# Reading a Helical Minibinder Against a YncE Family Protein, Side Chain by Side Chain

## The target and its site

The target is a YncE family protein from the bacterium *Mycolicibacterium hassiacum*, and the chain shown may be only one domain of it. Its partner is a minibinder, a small protein of 86 residues built from helices.

Nobody has measured binding here: the structures and the effects of every mutation are computed by a prediction model.

Target sequence: MLVSISPDEEYFYLLRAGFAVEMATIDDGEPILGIIVPGAIPGALAAGPSGHVAYALSGEEQALYRLDFDNRTRDSLQLGVAPRRVVATDNYVFVGHDTQLSVVDVRSWTVISTLPLAAGTRDMALSADGSYLYVAGHQVVQVFSVADLVARVETEVAV

Starting binder sequence: SLKEKAIKAQEKAKKTLTGDDALDFAYALYDFMVEKEKEAEGDEEAEELVRKLAELGKEFVNNWKKMSPEEKKEMFDKILAVILLL

The predicted pose of the binder on its target:
Amino acid sequence: MLVSISPDEEYFYLLRAGFAVEMATIDDGEPILGIIVPGAIPGALAAGPSGHVAYALSGEEQALYRLDFDNRTRDSLQLGVAPRRVVATDNYVFVGHDTQLSVVDVRSWTVISTLPLAAGTRDMALSADGSYLYVAGHQVVQVFSVADLVARVETEVAV
Amino acid sequence: SLKEKAIKAQEKAKKTLTGDDALDFAYALYDFMVEKEKEAEGDEEAEELVRKLAELGKEFVNNWKKMSPEEKKEMFDKILAVILLL
């Protein structure tokens, strides 16, 4: 699917011309505005669960973009490895790569965890209640508990 | 205003083109393309020019940091030519 629908179901997001993510009205497809994403990966676009926020991936920059369509602003996060797919919850963004899964904390806007993937990422989906993340790779679907993915590593830190 | 931005960016290509300049041009290009795509509806020649502009825009947005001054000039010359025909 090359489009993603806003949570209020009034708009959809799509990649236009290979360099801009556009918000358009569902009723007639009328473009409202676009945000520039250099090197945007086709099909790697996720609507945030609230508001008018979308997430896109840049292959050339190896980056995750957070796009705010209320303010026409963007915020990028370097991933360091080529990304393939993205899905988002209120608090976390999950990025599938060829050999790893990145967990991004939306509040801190940082990668808080990476986990190995045995079969890469061809597609990703969240369960209806957001409790599970499905990562479809080559002939394999890996299933992750979101709670386990986002659990902080407990460390003994003398503060 | 896109024509003016293209001429300004072309002049800066000899010395330095900042990331802010490139982004500003990219937004102006996007807005222009959306407007012209509507105007070109049903006009095959205009639609082809808009597709050409989109291809040039993609090449610019994705690669401008790696372009030599001569490559930037050639890119802006091509973009300006398409703009003038639309």
């Amino acid at each position: 699917m090359l489009v993603s629908i806003s949570p209020d179901e009034e708009y959809f997001y799509l990649l236009r011309a290979g360099f801009a993510v556009e918000m358009a009205t569902i009723d007639d497809g009328e473009p409202i505005l676009g945000i520039i994403v250099p090197g945007a990966i086709p099909g790697a676009l996720a609507a945030g669960p609230s508001g008018h926020v979308a997430y896109a991936l840049s292959g050339e920059e190896q980056a995750l973009y957070r796009l705010d369509f209320d303010n026409r602003t963007r915020d990028s996060l370097q991933l360091g490895v080529a990304p393939r797919r993205v899905v988002a919850t209120d608090n976390y963004v999950f990025v599938g790569h060829d050999t790893q899964l990145s967990v991004v904390d939306v509040r801190s806007w940082t990668v808080i965890s990476t986990l190995p993937l045995a079969a890469g990422t061809r597609d990703m989906a969240l369960s209806a209640d957001g409790s599970y993340l499905y990562v479809a790779g080559h002939q394999v679907v890996q299933v992750f508990s979101v709670a386990d993915l986002v659990a902080r590593v407990e460390t003994e830190v003398a503060v | 205003s896109l024509k003016e931005k293209a001429i300004k960016a072309q002049e800066k290509a000899k010395k330095t083109l900042t990331g802010d300049d490139a982004l500003d041009f990219a937004y102006a290009l996007y807005d222009f393309m959306v407007e012209k795509e509507k105007e070109a509806e049903g006009d095959e020649e205009a639609e082809e020019l808009v597709r050409k502009l989109a291809e040039l825009g993609k090449e610019f947005v994705n690669n401008w940091k790696k372009m030599s001054p001569e490559e930037k000039k050639e890119m802006f010359d091509k973009i300006l030519a398409v703009i003038l025909l639309l």

The site combines strands and loops. Its greasy part includes the target's Phe19, Ala20, Leu33, Ile35 and Ile36. Around this lie charged residues, with Arg16, Arg72 and Arg74 positive and Glu22, Glu30, Glu60 and Glu61 negative. The loops add Gly18, Pro31, Pro38 and Gly39.

The starting binder meets this surface with helices 2 and 3. On helix 2, Tyr27 and Tyr30 cover the greasy strands, while Asp31, Glu37 and Lys38 pair with target residues of opposite charge. On helix 3, Val61 rests against Phe19 and Pro38, and the side chain of Asn62 hydrogen-bonds to the backbone of Gly39.

Each variant below is compared with the parent, the best design so far. A variant predicted to be better becomes the new parent; otherwise the parent stands.

## Helix 3 beside the glycine loops

The binder with Lys58→Tyr should, by prediction, bind the target more avidly than the parent, so it becomes the new parent. Position 58 sits on helix 3 beside the target's Gly18, and both the old lysine and the new tyrosine lie against that glycine. Tyrosine brings an aromatic ring in place of a flexible charged chain, which probably suits a glycine surface better. Elsewhere, Tyr27 gains a hydrogen bond to the backbone of Ile36, and Val61 now reaches Ile36 too.

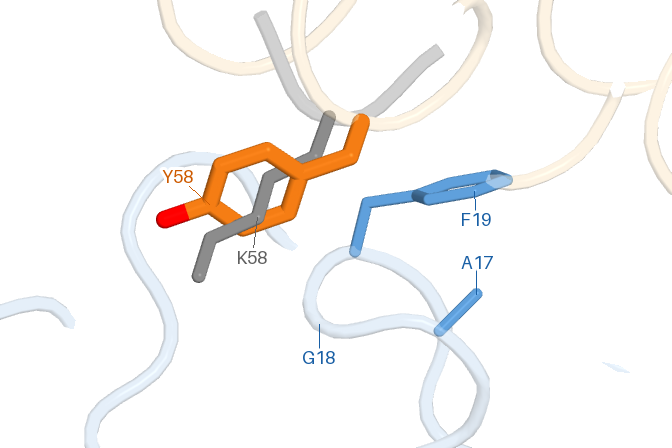
Close-up of Lys58→Tyr near the target's Ala17, Gly18 and Phe19, with the old side chain in gray, the new one in orange and the target's residues in blue. In every panel, a dashed line is a polar contact in that particular model; the text follows the consensus of the predictions, so the two can differ.

Owing to Ala54→Trp, the modelled complex stays about as strong as before, and the parent is kept. Ala54, also on helix 3, only grazes the target's Ala17 and Phe19. Tryptophan covers both and reaches Arg16, while Tyr58 gains contact with Phe19. The added contacts do not explain why the prediction fails to improve.

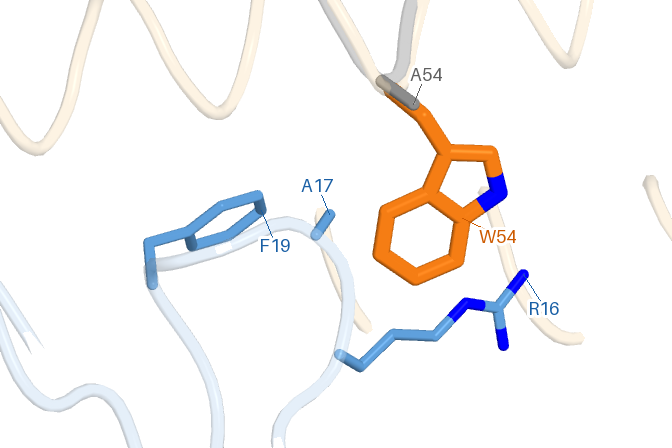
Close-up of Ala54→Trp near the target's Arg16, Ala17 and Phe19.

Binding to the target after Asn62→Asp is predicted to be much reduced. In the parent, the side chain of Asn62 hydrogen-bonds to the backbone of both Gly18 and Gly39. Aspartate is almost the same size but negatively charged, and it keeps only slight contact with Gly39 and Glu60. The likely problem is charge: an acid here sits near the target's own acidic Glu60.

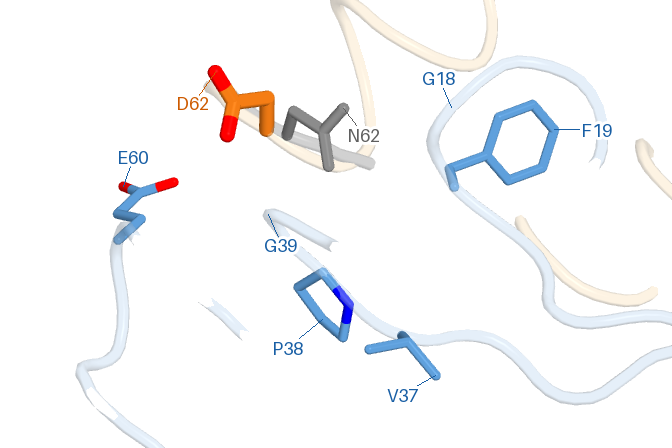
Close-up of Asn62→Asp near the target's Gly18, Phe19, Val37, Pro38, Gly39 and Glu60.

## Helix 1, behind the interface

The binder with Gln10→Leu should bind the target more avidly than the parent, according to the model, and it replaces the parent. Position 10 is on helix 1, and neither the glutamine nor the leucine has a lasting contact with the target. The contacts therefore do not explain the gain.

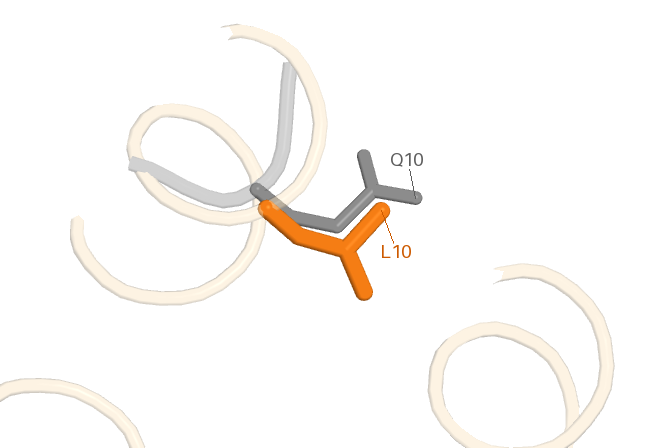
Close-up of Gln10→Leu, where no target residue is close enough to be drawn.

## Charge and hydrogen bonds on helices 2 and 3

Owing to Glu37→Ser + Asn62→Gln, the complex weakens greatly in the prediction. On helix 2, Glu37 forms a salt bridge with the target's Arg16, and serine leaves that arginine without its partner. On helix 3, glutamine still hydrogen-bonds to the backbone of Gly39 and adds a bond to Glu60, but loses Gly18. Lys38 gains contact with Pro31, while Lys65 loses its salt bridge with Glu61. The lost charge pairs may well contribute, but the two mutations came together, so their shares cannot be separated.

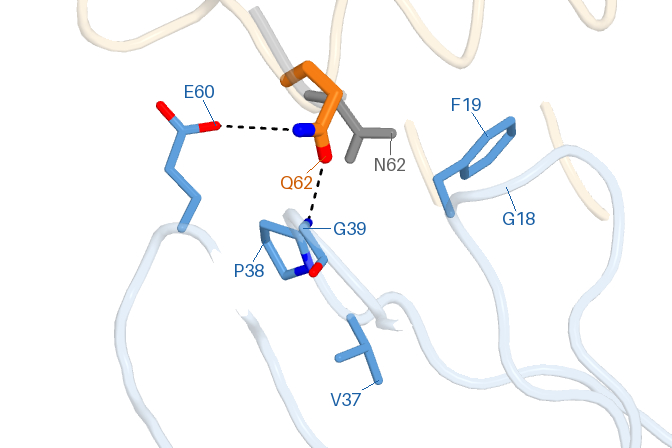
Close-up of Asn62→Gln, from the variant that also carries Glu37→Ser, near the target's Gly18, Phe19, Val37, Pro38, Gly39 and Glu60.

Binding to the target after Gly57→Ala is reduced, in the model's estimate. Gly57 lies on helix 3 and just meets the target's Phe19. Alanine makes a fuller contact with that ring, and Tyr30 on helix 2 now touches it as well. On contacts alone this looks like a gain, so they do not account for the result.

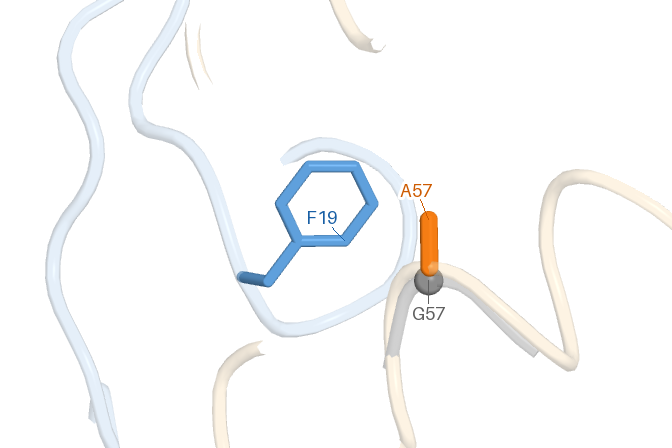
Close-up of Gly57→Ala near the target's Phe19.

## The middle of helix 2

The binder with Tyr27→Asp should bind the target far less avidly than the parent, the model predicts. Tyr27 covers the target's Ile35, Ile36 and Arg72, and its side chain hydrogen-bonds to the backbone of Ile36. Aspartate gives all of that up for a salt bridge with Arg74. A short, charged side chain probably cannot replace a large aromatic one beside two isoleucines.

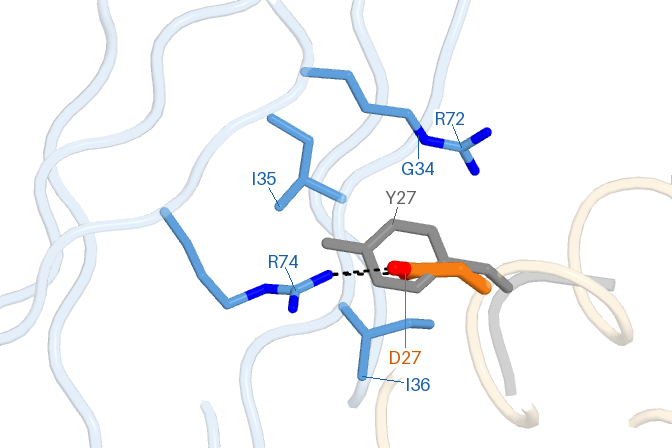
Close-up of Tyr27→Asp near the target's Gly34, Ile35, Ile36, Arg72 and Arg74.

Owing to Tyr27→Glu, the predicted complex stays about as strong as before, so tyrosine remains in the parent. Glutamate also loses the isoleucines and the backbone hydrogen bond. Unlike aspartate, it keeps its contact with Arg72 and adds a salt bridge to it. Its longer chain, with a charge opposite to arginine's, may make up for what the ring provided.

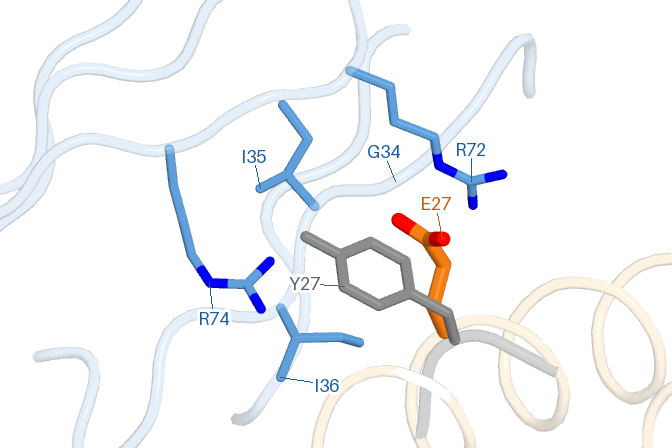
Close-up of Tyr27→Glu near the target's Gly34, Ile35, Ile36, Arg72 and Arg74.

Binding to the target after Tyr30→Lys is expected to be much reduced. Tyr30 spreads over the target's Ala20, Glu22, Leu33 and Gly34, with hydrogen bonds to Glu22 and to the backbone of Gly34. With lysine, the model cannot place the side chain reliably, so no replacement contacts can be read. Lysine has no aromatic ring to cover the greasy residues, which is a likely part of the loss.

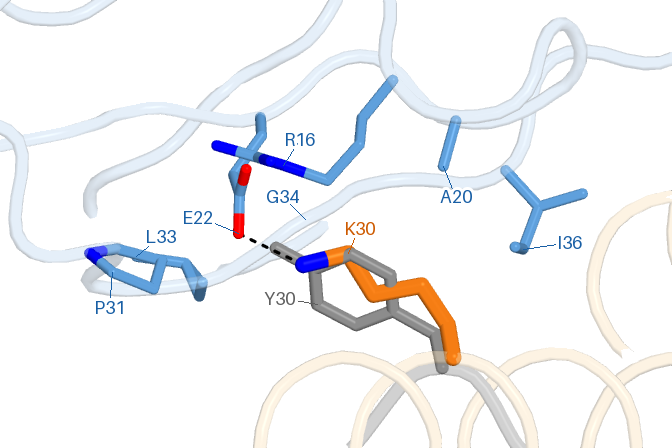
Close-up of Tyr30→Lys near the target's Arg16, Ala20, Glu22, Pro31, Leu33, Gly34 and Ile36.

The binder with Glu37→Lys should bind the target far less avidly than the parent, again as a prediction. The parent's Glu37 is paired with the target's Arg16. Lysine turns that attraction into two positive charges close together, the probable cause of the drop. Nearby, Tyr30 also loses its contact with Glu22.

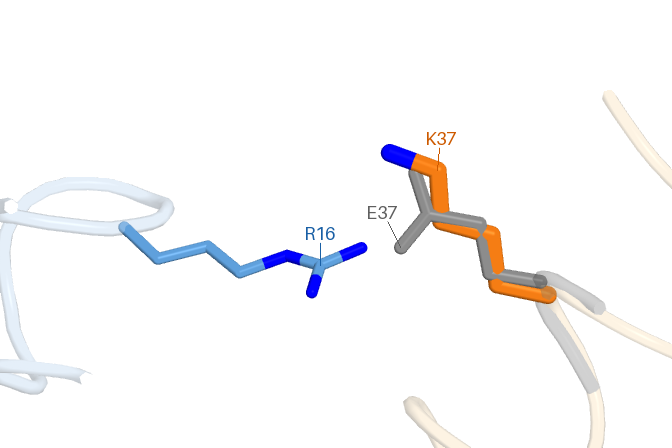
Close-up of Glu37→Lys near the target's Arg16.

Owing to Asp31→Met + Val61→Ile, the complex weakens greatly in the prediction. Asp31, on helix 2, forms a salt bridge with the target's Arg72, which methionine, being uncharged, cannot form. Val61, on helix 3, touches Phe19, Ile36 and Pro38, and isoleucine is only slightly larger. Neither new side chain is placed with confidence. Losing the charge pair is a plausible reason, but this variant cannot say which mutation matters more.

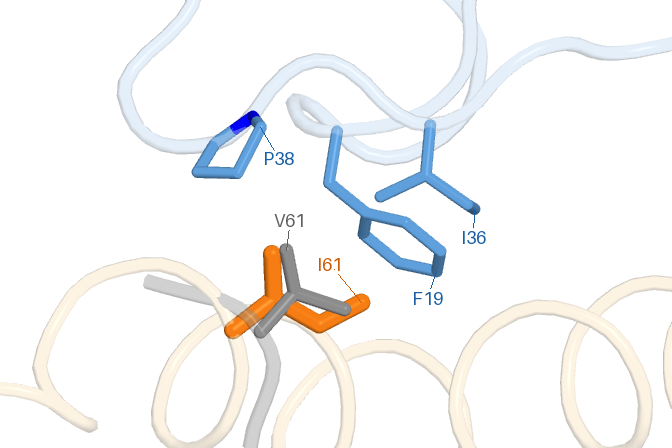
Close-up of Val61→Ile, from the variant that also carries Asp31→Met, near the target's Phe19, Ile36 and Pro38.

## Helix 4, away from the target

Binding to the target after Leu85→Gln is improved, as far as the model can tell, and this variant becomes the parent. Position 85 is near the end of the binder, on helix 4. Neither leucine nor glutamine holds a contact with the target, so the interface offers no explanation.

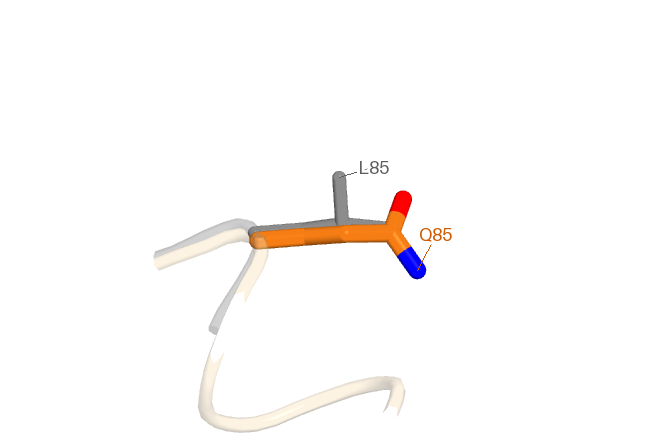
Close-up of Leu85→Gln, where no target residue is close enough to be drawn.

## Around Phe19 and Glu30

The binder with Met33→Ile + Lys38→Glu should bind the target less avidly than the parent, by prediction. Both positions are on helix 2. Met33 rests on the target's Phe19, and isoleucine leaves only a trace of that contact. Lys38 forms a salt bridge with Glu30, and glutamate instead sets two negative charges near each other. That repulsion is a likely contributor, though the pair does not isolate it.

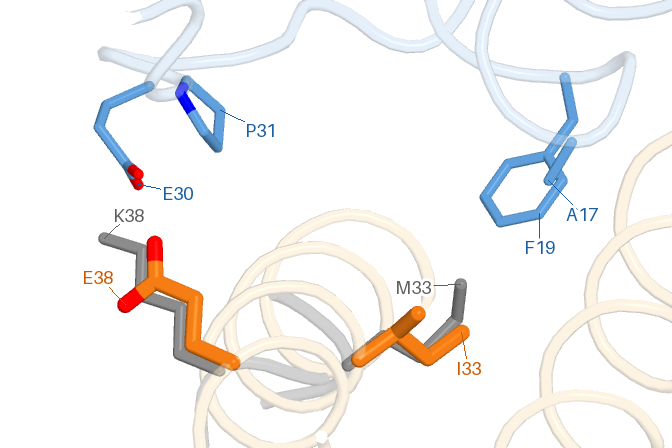
Close-up of Met33→Ile and Lys38→Glu near the target's Ala17, Phe19, Glu30 and Pro31.

Owing to Met33→Ile + Ala54→Trp, the modelled complex strengthens, and this variant becomes the parent. Isoleucine at position 33 no longer holds Phe19. From helix 3, Trp54 covers that ring along with Arg16 and Ala17, where alanine barely reached. The large aromatic side chain may take over the contact that methionine gave. Ala54→Trp alone made little difference in an earlier parent, and Met33→Ile has not been tried alone, so the credit belongs to the pair.

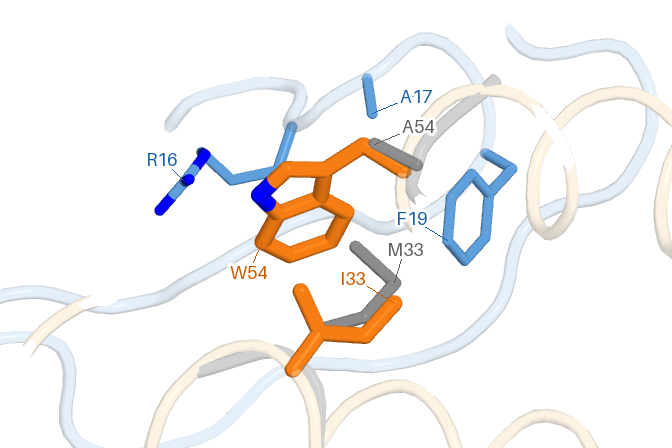
Close-up of Met33→Ile and Ala54→Trp near the target's Arg16, Ala17 and Phe19.

## Fit along helices 2 and 3

Binding to the target after Tyr27→Leu is reduced, the model suggests. Leucine still touches the target's Ile36 and Arg72 but loses Ile35 and the hydrogen bond to the backbone of Ile36. It is greasy enough for this surface, but it has neither tyrosine's polar group nor the charge that lets glutamate pair with Arg72, which probably explains the loss.

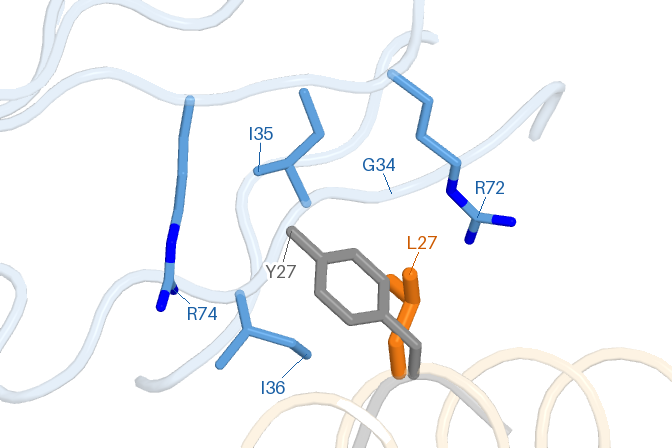
Close-up of Tyr27→Leu near the target's Gly34, Ile35, Ile36, Arg72 and Arg74.

The binder with Asn62→Lys should bind the target far less avidly than the parent, in the model's view. Both of asparagine's hydrogen bonds, to the backbone of Gly18 and Gly39, disappear. Lysine has the right charge for the target's Glu60 but only brushes against it. A long, charged chain seems a poor substitute for a compact polar one here.

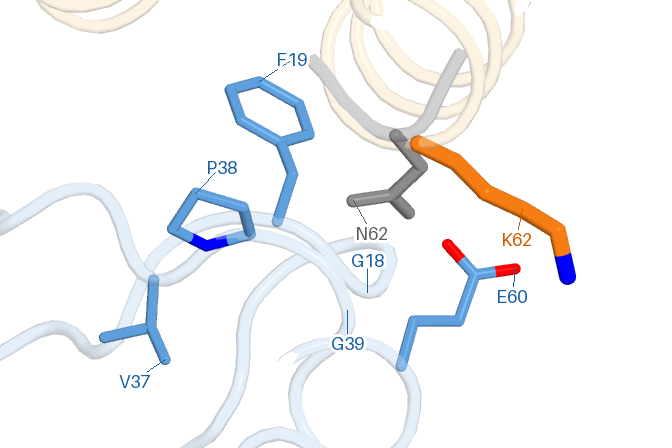
Close-up of Asn62→Lys near the target's Gly18, Phe19, Val37, Pro38, Gly39 and Glu60.

Owing to Ala26→Met, the complex weakens in the prediction. Ala26, on helix 2, sits against the target's Ile36. Methionine keeps that contact and adds Phe19, so the contacts do not explain the loss. The larger side chain may simply be too bulky for the space.

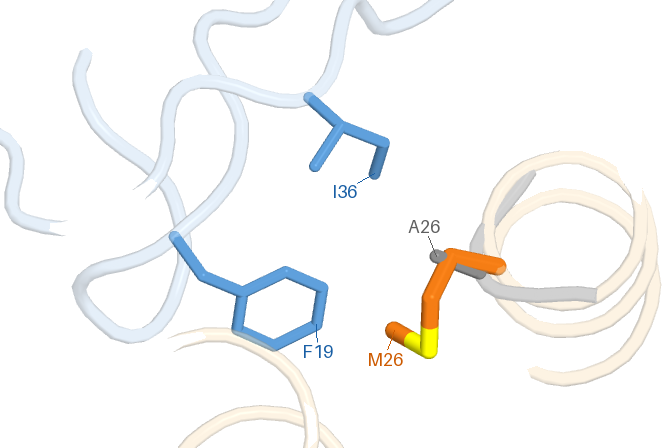
Close-up of Ala26→Met near the target's Phe19 and Ile36.

Binding to the target after Val61→Ile is predicted to be reduced. Isoleucine touches the same target residues as valine: Phe19, Ile36 and Pro38. The contacts again give no reason, though the extra bulk may fit less well. The drop is smaller than when this mutation came with Asp31→Met, which hints that Asp31 matters, although the parent has changed since.

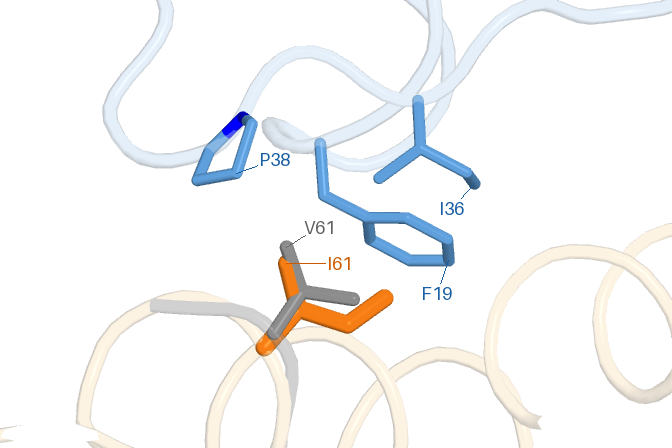
Close-up of Val61→Ile near the target's Phe19, Ile36 and Pro38.

## The finished design

The best design is the parent that carries Lys58→Tyr, Gln10→Leu, Leu85→Gln, Met33→Ile and Ala54→Trp. It is predicted to bind far better than the starting binder, and the model is confident of its interface.

Final binder sequence: SLKEKAIKALEKAKKTLTGDDALDFAYALYDFIVEKEKEAEGDEEAEELVRKLWELGYEFVNNWKKMSPEEKKEMFDKILAVILQL

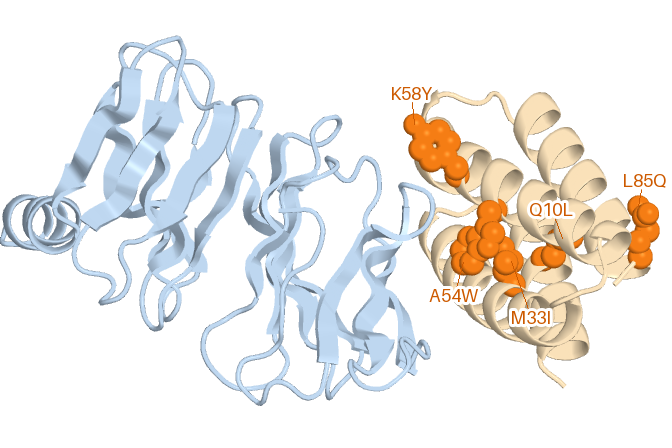
The whole final complex, with the target in pale blue, the binder in pale orange and the side chains that differ from the start as orange spheres.

## What this target wants from a binder

The predictions favor an aromatic, hydrogen-bonding side chain at the middle of helix 2. Tyr30 covers Ala20, Leu33 and Gly34 and bonds to Glu22, and lysine is a poor replacement. At position 27, tyrosine serves Ile35, Ile36 and Arg72. Glutamate is about as good, but leucine and especially aspartate are worse.

Charges should oppose those of the target. Glu37 suits Arg16, and a positive charge there is strongly disfavored. Asp31 facing Arg72 and Lys38 facing Glu30 follow the same logic, but each was changed only alongside another mutation, so the evidence is weaker.

On helix 3, Asn62 is best left alone. Its side chain serves the backbone of Gly18 and Gly39, and both aspartate and lysine are far worse; glutamine was tried only in a pair that also fared badly. Tyrosine is favored over lysine beside Gly18, at position 58. Tryptophan at position 54 is favored together with Ile33, but not clearly by itself.

Small side chains suit the tight positions. Ala26, Gly57 and Val61 each do worse when enlarged, even where contacts are kept or gained, so more contact is not a reliable sign of a better binder. Finally, Leu10 and Gln85 are favored without touching the target, for reasons the interface does not show.